Antibody Fv variants against pyrroline-5-carboxylate reductase

Target, pyrroline-5-carboxylate reductase from Enterobacterales (possibly a single domain): MKRIGILGVDAVTEELIRGLFQAVPDALVFLWPGNSERAQKLAREFPCWTMDNQQSVIDEADIIIISVANDALN

Starting Fv: VH: QVQLVQSGAEVKKPGASVKVSCKGSGYTFTLNNMHWVRQAPGQRLEWIGEIYHNINVTKYNQKFKGRVTLTVDISASTAYMELSSLRSEDTAVYYCARIPVNILFAEENIWGQGTLVTVSS VL: DVVMTQSPLSLPVTPGEPASISCRSSQSLRVTKTNDALNWYLQKPGQSPQLLIYGASNRFSGVPDRFSGSGSGTDFTLKISRVEAEDVGVYYCMQTLQSPYTFGQGTKVEIK

Folding the sequences together gives this model.
């Protein structure tokens, strides 16, 4: 079973998550931040689990994806 | 108020097909997936599959792959399960259900009333 | 497939006494440190299944306090602290971790 962590929930990572569930329907996805409307919508539609902090995502996932757009600005 | 209302009982002969409908009032199929579960007389509940309409993905129990088709008609707010090449073993009550896996949405759990499909020669 | 095994399969009870139902999975149902993908249902005669417990230990809205769920990993328990006549029916555990989603055999609870 694939356990994927997502740090940064935006339009790019949403597209990645939707494509992931098309390719790997039994994947588990762990999201942070979890409080946005986008994150809550994903958690409603898919087996996406919103986490309280970054460390919780890291602790649960085997693979971590970080939003590139935010990192590019730093 | 969300309700899932299923079509009426069906009697079929071996080799035929059946299409069970599940109309959702107050249910948003573009935001929620739909599960199908059956129960043969005296048997445990058995998961048939689920449909994620928004990404056009359907998961099937391998037991039924090739014989079952799950669809959603958004304009009619209705999900459908079609089972082909019916056998007597397919006699069961068929349910549609919303079964949230994320505890944040567990209160959205709801089941249709069930549809008896009888397959007899 | 994840195999779900319930015990006992038949549970005659005296009203007012406790009841306990065991459910074991062939694989861990852990999603996170605090969440397991395990639901409990009651199916009363002639009715659709009713959700009692989700995530191993959370009571569904409207379910009486006498119902509680516990366990993690592969071993889960549903307890009824004081059985009432309305509690008769077949109880099922269900895993929702990976497809095909699977149910236990059912535990028939009846008044003796």
């Amino acid at each position: 079973m694939k356990r994927i962590g997502i740090l940064g929930v935006d339009a790019v990572t949403e597209e990645l998550i939707r494509g992931l569930f098309q390719a790997v329907p039994d994947a588990l996805v762990f999201l942070w931040p979890g409080n946005s409307e986008r994150a809550q919508k994903l958690a409603r539609e898919f087996p996406c689990w919103t986490m309280d902090n970054q460390q919780s995502v890291i602790d649960e996932a085997d693979i971590i994806i970080i939003s590139v757009a935010n990192d590019a600005l730093n | 108020q969300v309700q899932l209302v299923q079509s009426g009982a069906e009697v079929k002969k071996p080799g035929a097909s059946v299409k069970v409908s599940c109309k959702g009032s107050g249910y948003t199929f573009t935001l929620n997936n739909m599960h199908w579960v059956r129960q043969a007389p005296g048997q445990r509940l058995e998961w048939i599959g689920e449909i994620y309409h928004n990404i056009n993905v359907t998961k099937y129990n391998q037991k039924f792959k090739g014989r079952v088709t799950l669809t959603v008609d958004i304009s009619a707010s209705t999900a459908y399960m079609e089972l082909s090449s019916l056998r007597s073993e397919d006699t069961a009550v068929y349910y549609c259900a919303r079964i949230p896996v994320n505890i944040l949405f567990a209160e959205e759990n709801i089941w249709g009333q069930g549809t008896l499909v009888t397959v007899s020669s | 497939d994840v195999v779900m095994t319930q015990s006992p399969l038949s549970l005659p009870v005296t009203p007012g006494e406790p009841a306990s139902i065991s459910c074991r999975s062939s694989q861990s149902l852990r999603v996170t440190k605090t969440n397991d993908a395990l639901n409990w249902y009651l199916q009363k005669p002639g009715q659709s299944p009713q959700l009692l417990i989700y995530g191993a230990s959370n009571r569904f809205s409207g379910v009486p306090d006498r119902f509680s769920g516990s366990g993690s990993g592969t071993d889960f328990t549903l307890k009824i602290s004081r059985v009432e006549a309305e509690d008769v029916g077949v109880y099922y555990c269900m895993q929702t971790l990976q497809s095909p989603y699977t149910f236990g055999q059912g535990t028939k609870v009846e008044i003796k």

The site spanned helices, strands and loops. The antibody's heavy chain (HC) lay against target residues from Arg18 to Asp26 and from Ala43 to Cys48. Its light chain (LC) covered the hydrophobic strand residues Leu28, Phe30 and Trp49, along with Met1, Arg3, Asp59 and Glu60. Antibody residues are marked HC or LC and numbered sequentially along each chain; unmarked residues are the target's.

All structures and outcomes were computed by modelling, and none was measured in an experiment. Each variant was built from and compared with the reference, meaning the best design up to that point.

Histidine in place of HC Leu31, with isoleucine in place of HC Phe105, was predicted to diminish binding. The histidine gained a hydrogen bond to Glu45, but the isoleucine only grazed Ala43 and Arg44, where the phenyl ring had packed. Losing that broad contact with the helix may have outweighed the new bond, though the two effects were not separated.

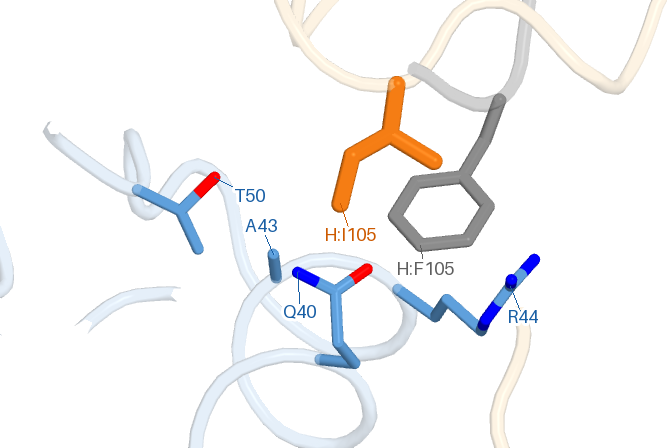
Isoleucine (orange) in place of HC Phe105 (gray), with target residues Gln40, Ala43, Arg44 and Thr50 in blue. Each close-up shows one of several predicted models, with close polar atoms joined by dashes; the discussion ignores those that don't recur across predictions.

Aspartate in place of HC Glu108 was predicted to boost binding. Both acids formed a salt bridge with Arg44, and HC Phe105 now also reached Gln40. The shorter side chain may have held the same charge pair with less flexibility. This variant became the reference.

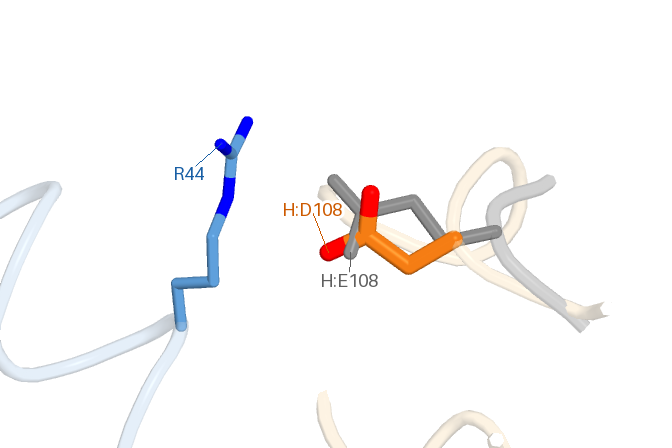
Aspartate in place of HC Glu108, beside Arg44.

Threonine in place of HC Arg98 and tyrosine in place of LC Arg30 were together predicted to be deleterious. Neither residue at HC position 98 held a steady target contact in this comparison. The tyrosine removed a like-charge encounter with Arg3 but exchanged the Glu60 salt bridge for a hydrogen bond and packing, possibly a poor trade.

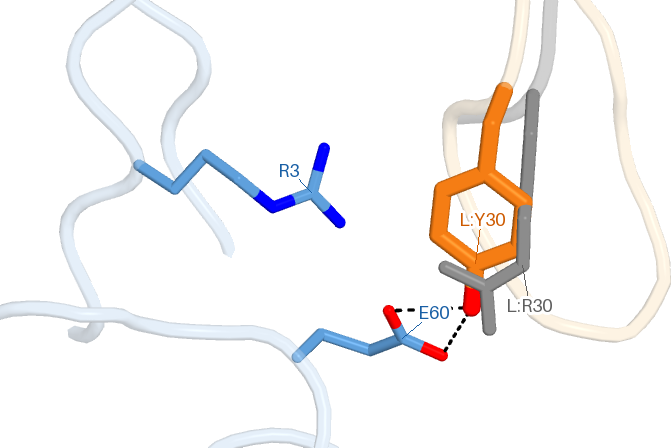
Tyrosine in place of LC Arg30, with Arg3 and Glu60.

With serine in place of LC Thr32, predicted binding diminished. The threonine, in CDR-L1, had rested against Phe30, Met51 and Glu60, whereas serine reached only Glu60. Serine lacks threonine's methyl group, so that small nonpolar contact appeared to matter in this reference.

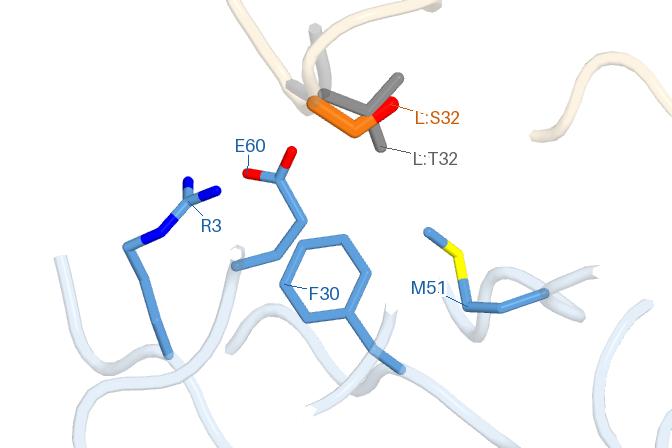
Serine in place of LC Thr32, with Arg3, Phe30, Met51 and Glu60.

A variant with isoleucine in place of HC Thr58 and proline in place of HC Val101 was predicted to be beneficial. HC position 58 had no lasting target contact before or after. In CDR-H3, the valine had only brushed Pro47 and Trp49, while proline packed against Phe46 and Pro47 and may also have stiffened the loop. The contribution of each replacement remained unknown, and both entered the reference.

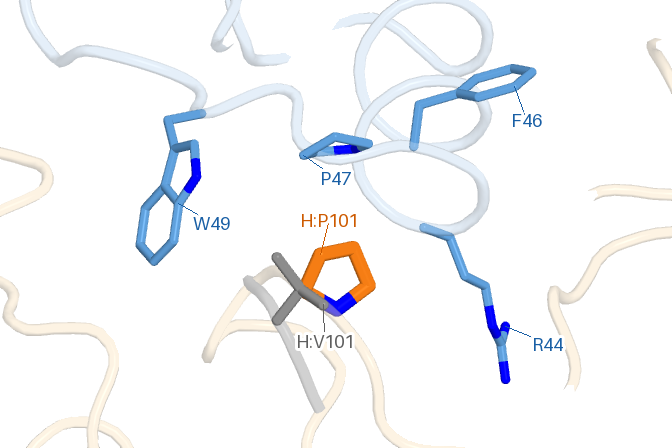
Proline in place of HC Val101, with Arg44, Phe46, Pro47 and Trp49.

Isoleucine in place of both HC Leu31 and LC Thr32 was predicted to diminish binding. The HC replacement lost a glancing contact with Arg44. The LC replacement kept Phe30 and Glu60 and traded Met51 for Trp49. These modest shifts did not clearly explain the result.

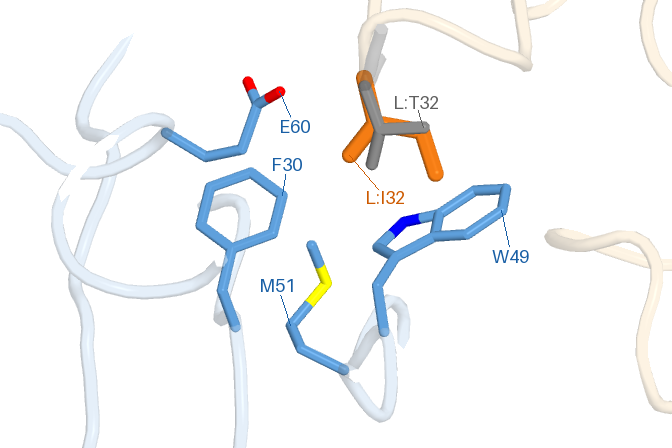
Isoleucine in place of LC Thr32, with Phe30, Trp49, Met51 and Glu60.

For glutamate in place of HC Leu31 with tryptophan in place of LC Leu97, the predicted effect was deleterious. The tryptophan, in CDR-L3, kept the Met1 contact and added Leu28, while the glutamate merely skimmed Arg44 and Glu45. An acid near Glu45 or the bulk of the indole could have been costly, but the contacts settled neither possibility.

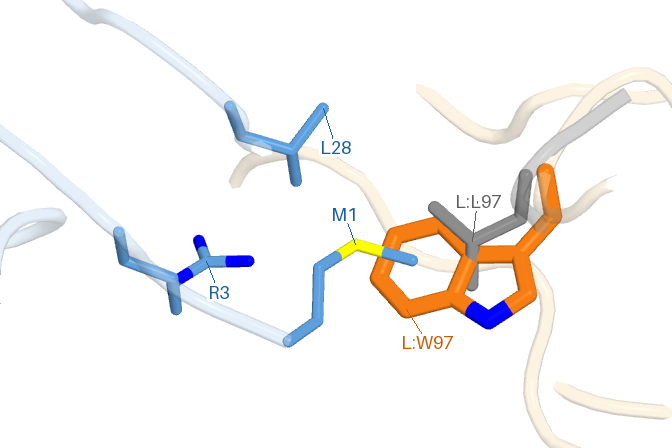
Tryptophan in place of LC Leu97, with Met1, Arg3 and Leu28.

Leucine in place of LC Ala37 was predicted to be neutral. The longer side chain reached Trp49, and neighbouring CDR-L1 residues gained packing on Leu28 and Trp49. However, LC Arg30 lost its Glu60 salt bridge along with its close approach to Arg3, and LC Thr32 left Met51. Gains and losses may have cancelled, and the reference stayed unchanged.

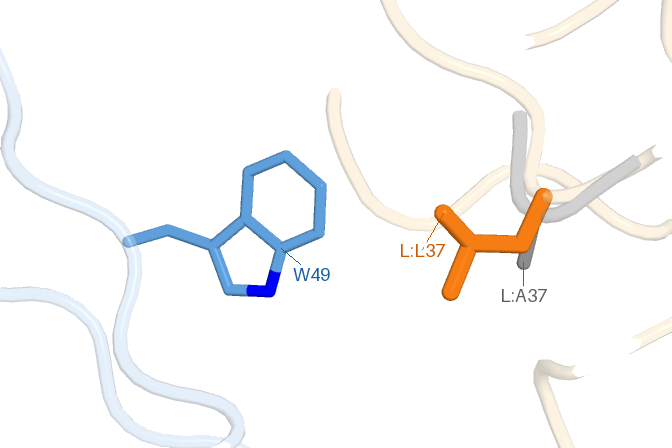
Leucine in place of LC Ala37, beside Trp49.

Tryptophan in place of HC Phe105, asparagine in place of LC Thr32 and methionine in place of LC Asn35 were predicted to diminish binding sharply. The methionine preserved contact with Trp49, but the tryptophan lost Ala43 and the new asparagine lost Phe30. CDR-H2 also gave up packing on Gln22 and Pro25, suggesting a disturbance that spread beyond the replaced residues.

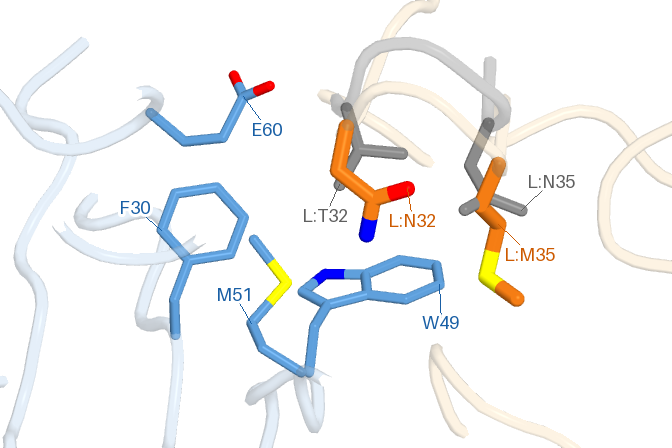
Asparagine in place of LC Thr32 and methionine in place of LC Asn35, with Phe30, Trp49, Met51 and Glu60.

Glutamine in place of HC Asp108, combined with isoleucine in place of both HC Leu31 and LC Thr32, was predicted to be deleterious. The uncharged glutamine lost the salt bridge to Arg44, and the isoleucines behaved as before. Because that pair had already been unfavorable without it, the glutamine could not be singled out as the cause.

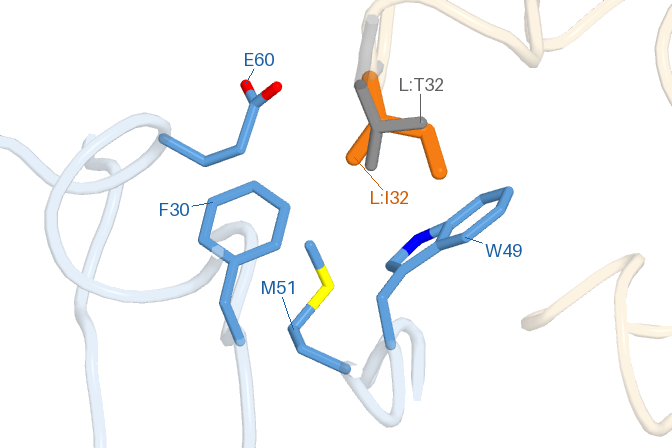
Isoleucine in place of LC Thr32, near Phe30, Trp49, Met51 and Glu60.

Predicted binding diminished greatly with glycine in place of LC Arg30 and tyrosine in place of LC Thr32. The tyrosine kept threonine's partners and added Trp49. Glu60, however, lost both its salt bridge to LC Arg30 and its hydrogen bond to the backbone of LC Lys33. A flexible glycine near a bulky ring may have unsettled CDR-L1.

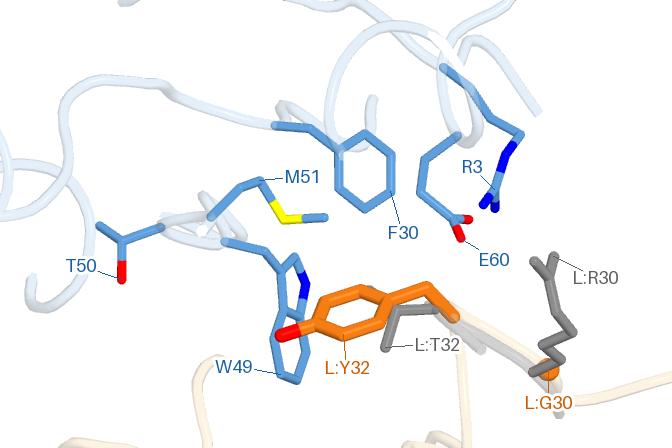
Tyrosine in place of LC Thr32 and glycine in place of LC Arg30, with Arg3, Phe30, Trp49, Met51 and Glu60.

Proline in place of HC Leu31, aspartate in place of LC Leu97 and leucine in place of LC Gln98 were predicted to be strongly deleterious. The complex could not be modelled reliably, so the new contacts were unknown. Both original LC residues had leaned on Met1, and a charge beside that nonpolar side chain was one possible liability.

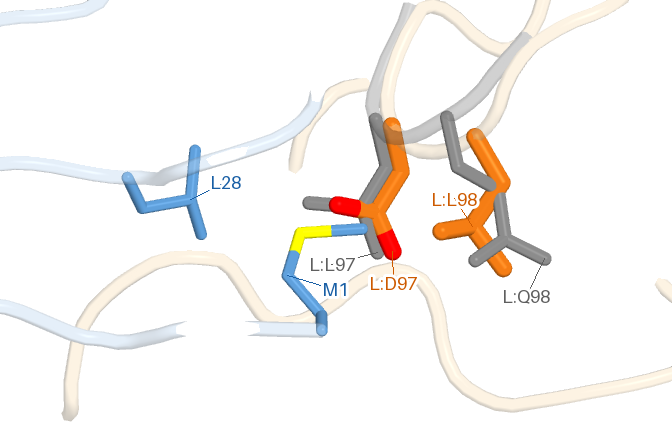
Aspartate in place of LC Leu97 and leucine in place of LC Gln98, overlaid on the reference pose with Met1 and Leu28.

A variant carrying arginine in place of LC Lys33, methionine in place of LC Asn35 and lysine in place of LC Gln98 was predicted to diminish binding. Contacts with Trp49 and Met1 persisted, as did the backbone hydrogen bond to Glu60. Despite its positive charge, the arginine did not reproduce the salt bridge to Asp59, which may have contributed.

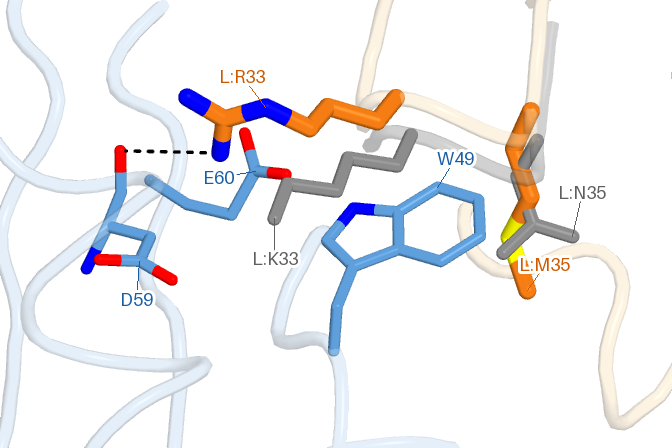
Arginine in place of LC Lys33 and methionine in place of LC Asn35, with Trp49, Asp59 and Glu60.

Histidine in place of HC Asn109, valine in place of LC Leu29 and leucine in place of LC Ala37 were jointly predicted to boost binding. The new leucine again met Trp49, LC Val31 gained Leu28, and LC Thr32 shifted from Met51 to Trp49. The other two positions made no consistent target contact. Since LC Leu37 alone had been neutral, one or both probably helped indirectly, perhaps through loop shape. All three were carried into the reference.

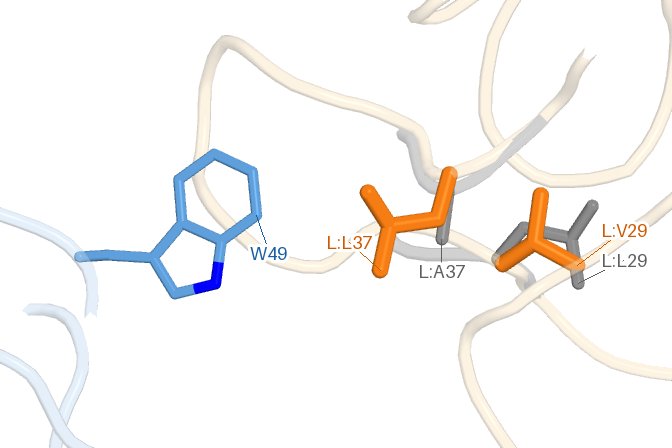
Leucine in place of LC Ala37 and valine in place of LC Leu29, with Trp49.

Serine in place of LC Thr32, with lysine in place of LC Gln98, was predicted to be neutral. The serine kept Glu60 but lost Phe30 and Trp49, and the lysine stayed on Met1. New HC packing on Phe21 and Ala43 may have compensated, or threonine's methyl group may have mattered less in this reference. Neither replacement was kept.

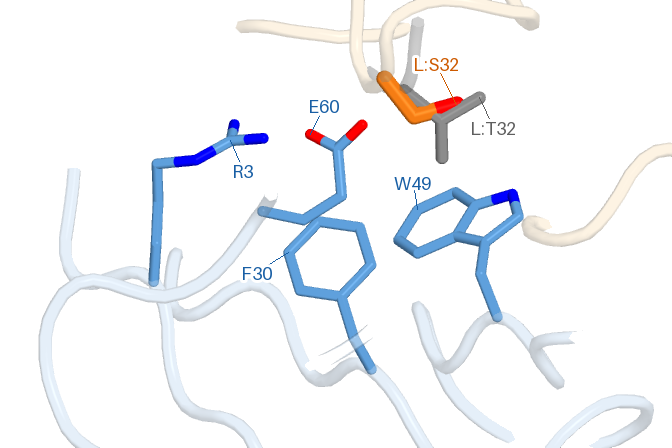
Serine in place of LC Thr32, with Arg3, Phe30, Trp49 and Glu60.

The best design overall was: VH: QVQLVQSGAEVKKPGASVKVSCKGSGYTFTLNNMHWVRQAPGQRLEWIGEIYHNINVIKYNQKFKGRVTLTVDISASTAYMELSSLRSEDTAVYYCARIPPNILFAEDHIWGQGTLVTVSS VL: DVVMTQSPLSLPVTPGEPASISCRSSQSVRVTKTNDLLNWYLQKPGQSPQLLIYGASNRFSGVPDRFSGSGSGTDFTLKISRVEAEDVGVYYCMQTLQSPYTFGQGTKVEIK

It carried HC Ile58, HC Pro101, HC Asp108, HC His109, LC Val29 and LC Leu37. Its interface was modelled with confidence, and it was predicted to bind far better than the starting Fv.

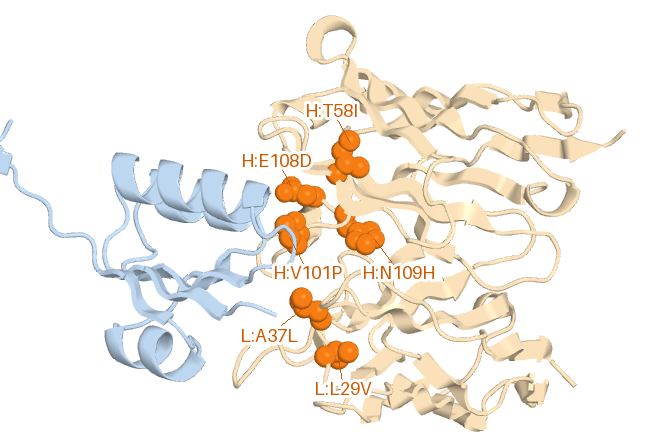
The final complex, with the target pale blue, the antibody pale orange and side chains that differ from the start as orange spheres.

In CDR-H3, the predictions favored a short acid, HC Asp108, opposite Arg44, the only gain traced to a single replacement. The preferred designs also had proline at HC 101 against Phe46 and Pro47, phenylalanine at HC 105 against Ala43 and Arg44, and HC Asn102 hydrogen bonded to the Cys48 backbone. In CDR-H2, aliphatic HC Ile55 and HC Val57 covered Gln22 while HC Lys59 paired with Asp26, although these residues were never varied.

On the LC side, the predictions favored compact packing over Leu28, Phe30 and Trp49, supplied by LC Val31, LC Thr32, LC Asn35 and, with its companion replacements, LC Leu37. No alternative to LC Thr32 appeared in an improved variant. The predictions disfavored combinations that replaced HC Leu31, HC Phe105 or LC Leu97, or the basic LC Arg30 and LC Lys33, even though the final model lacked the salt bridges of those last two. Every variant that introduced tryptophan or tyrosine also fared worse, even where the larger ring added contacts.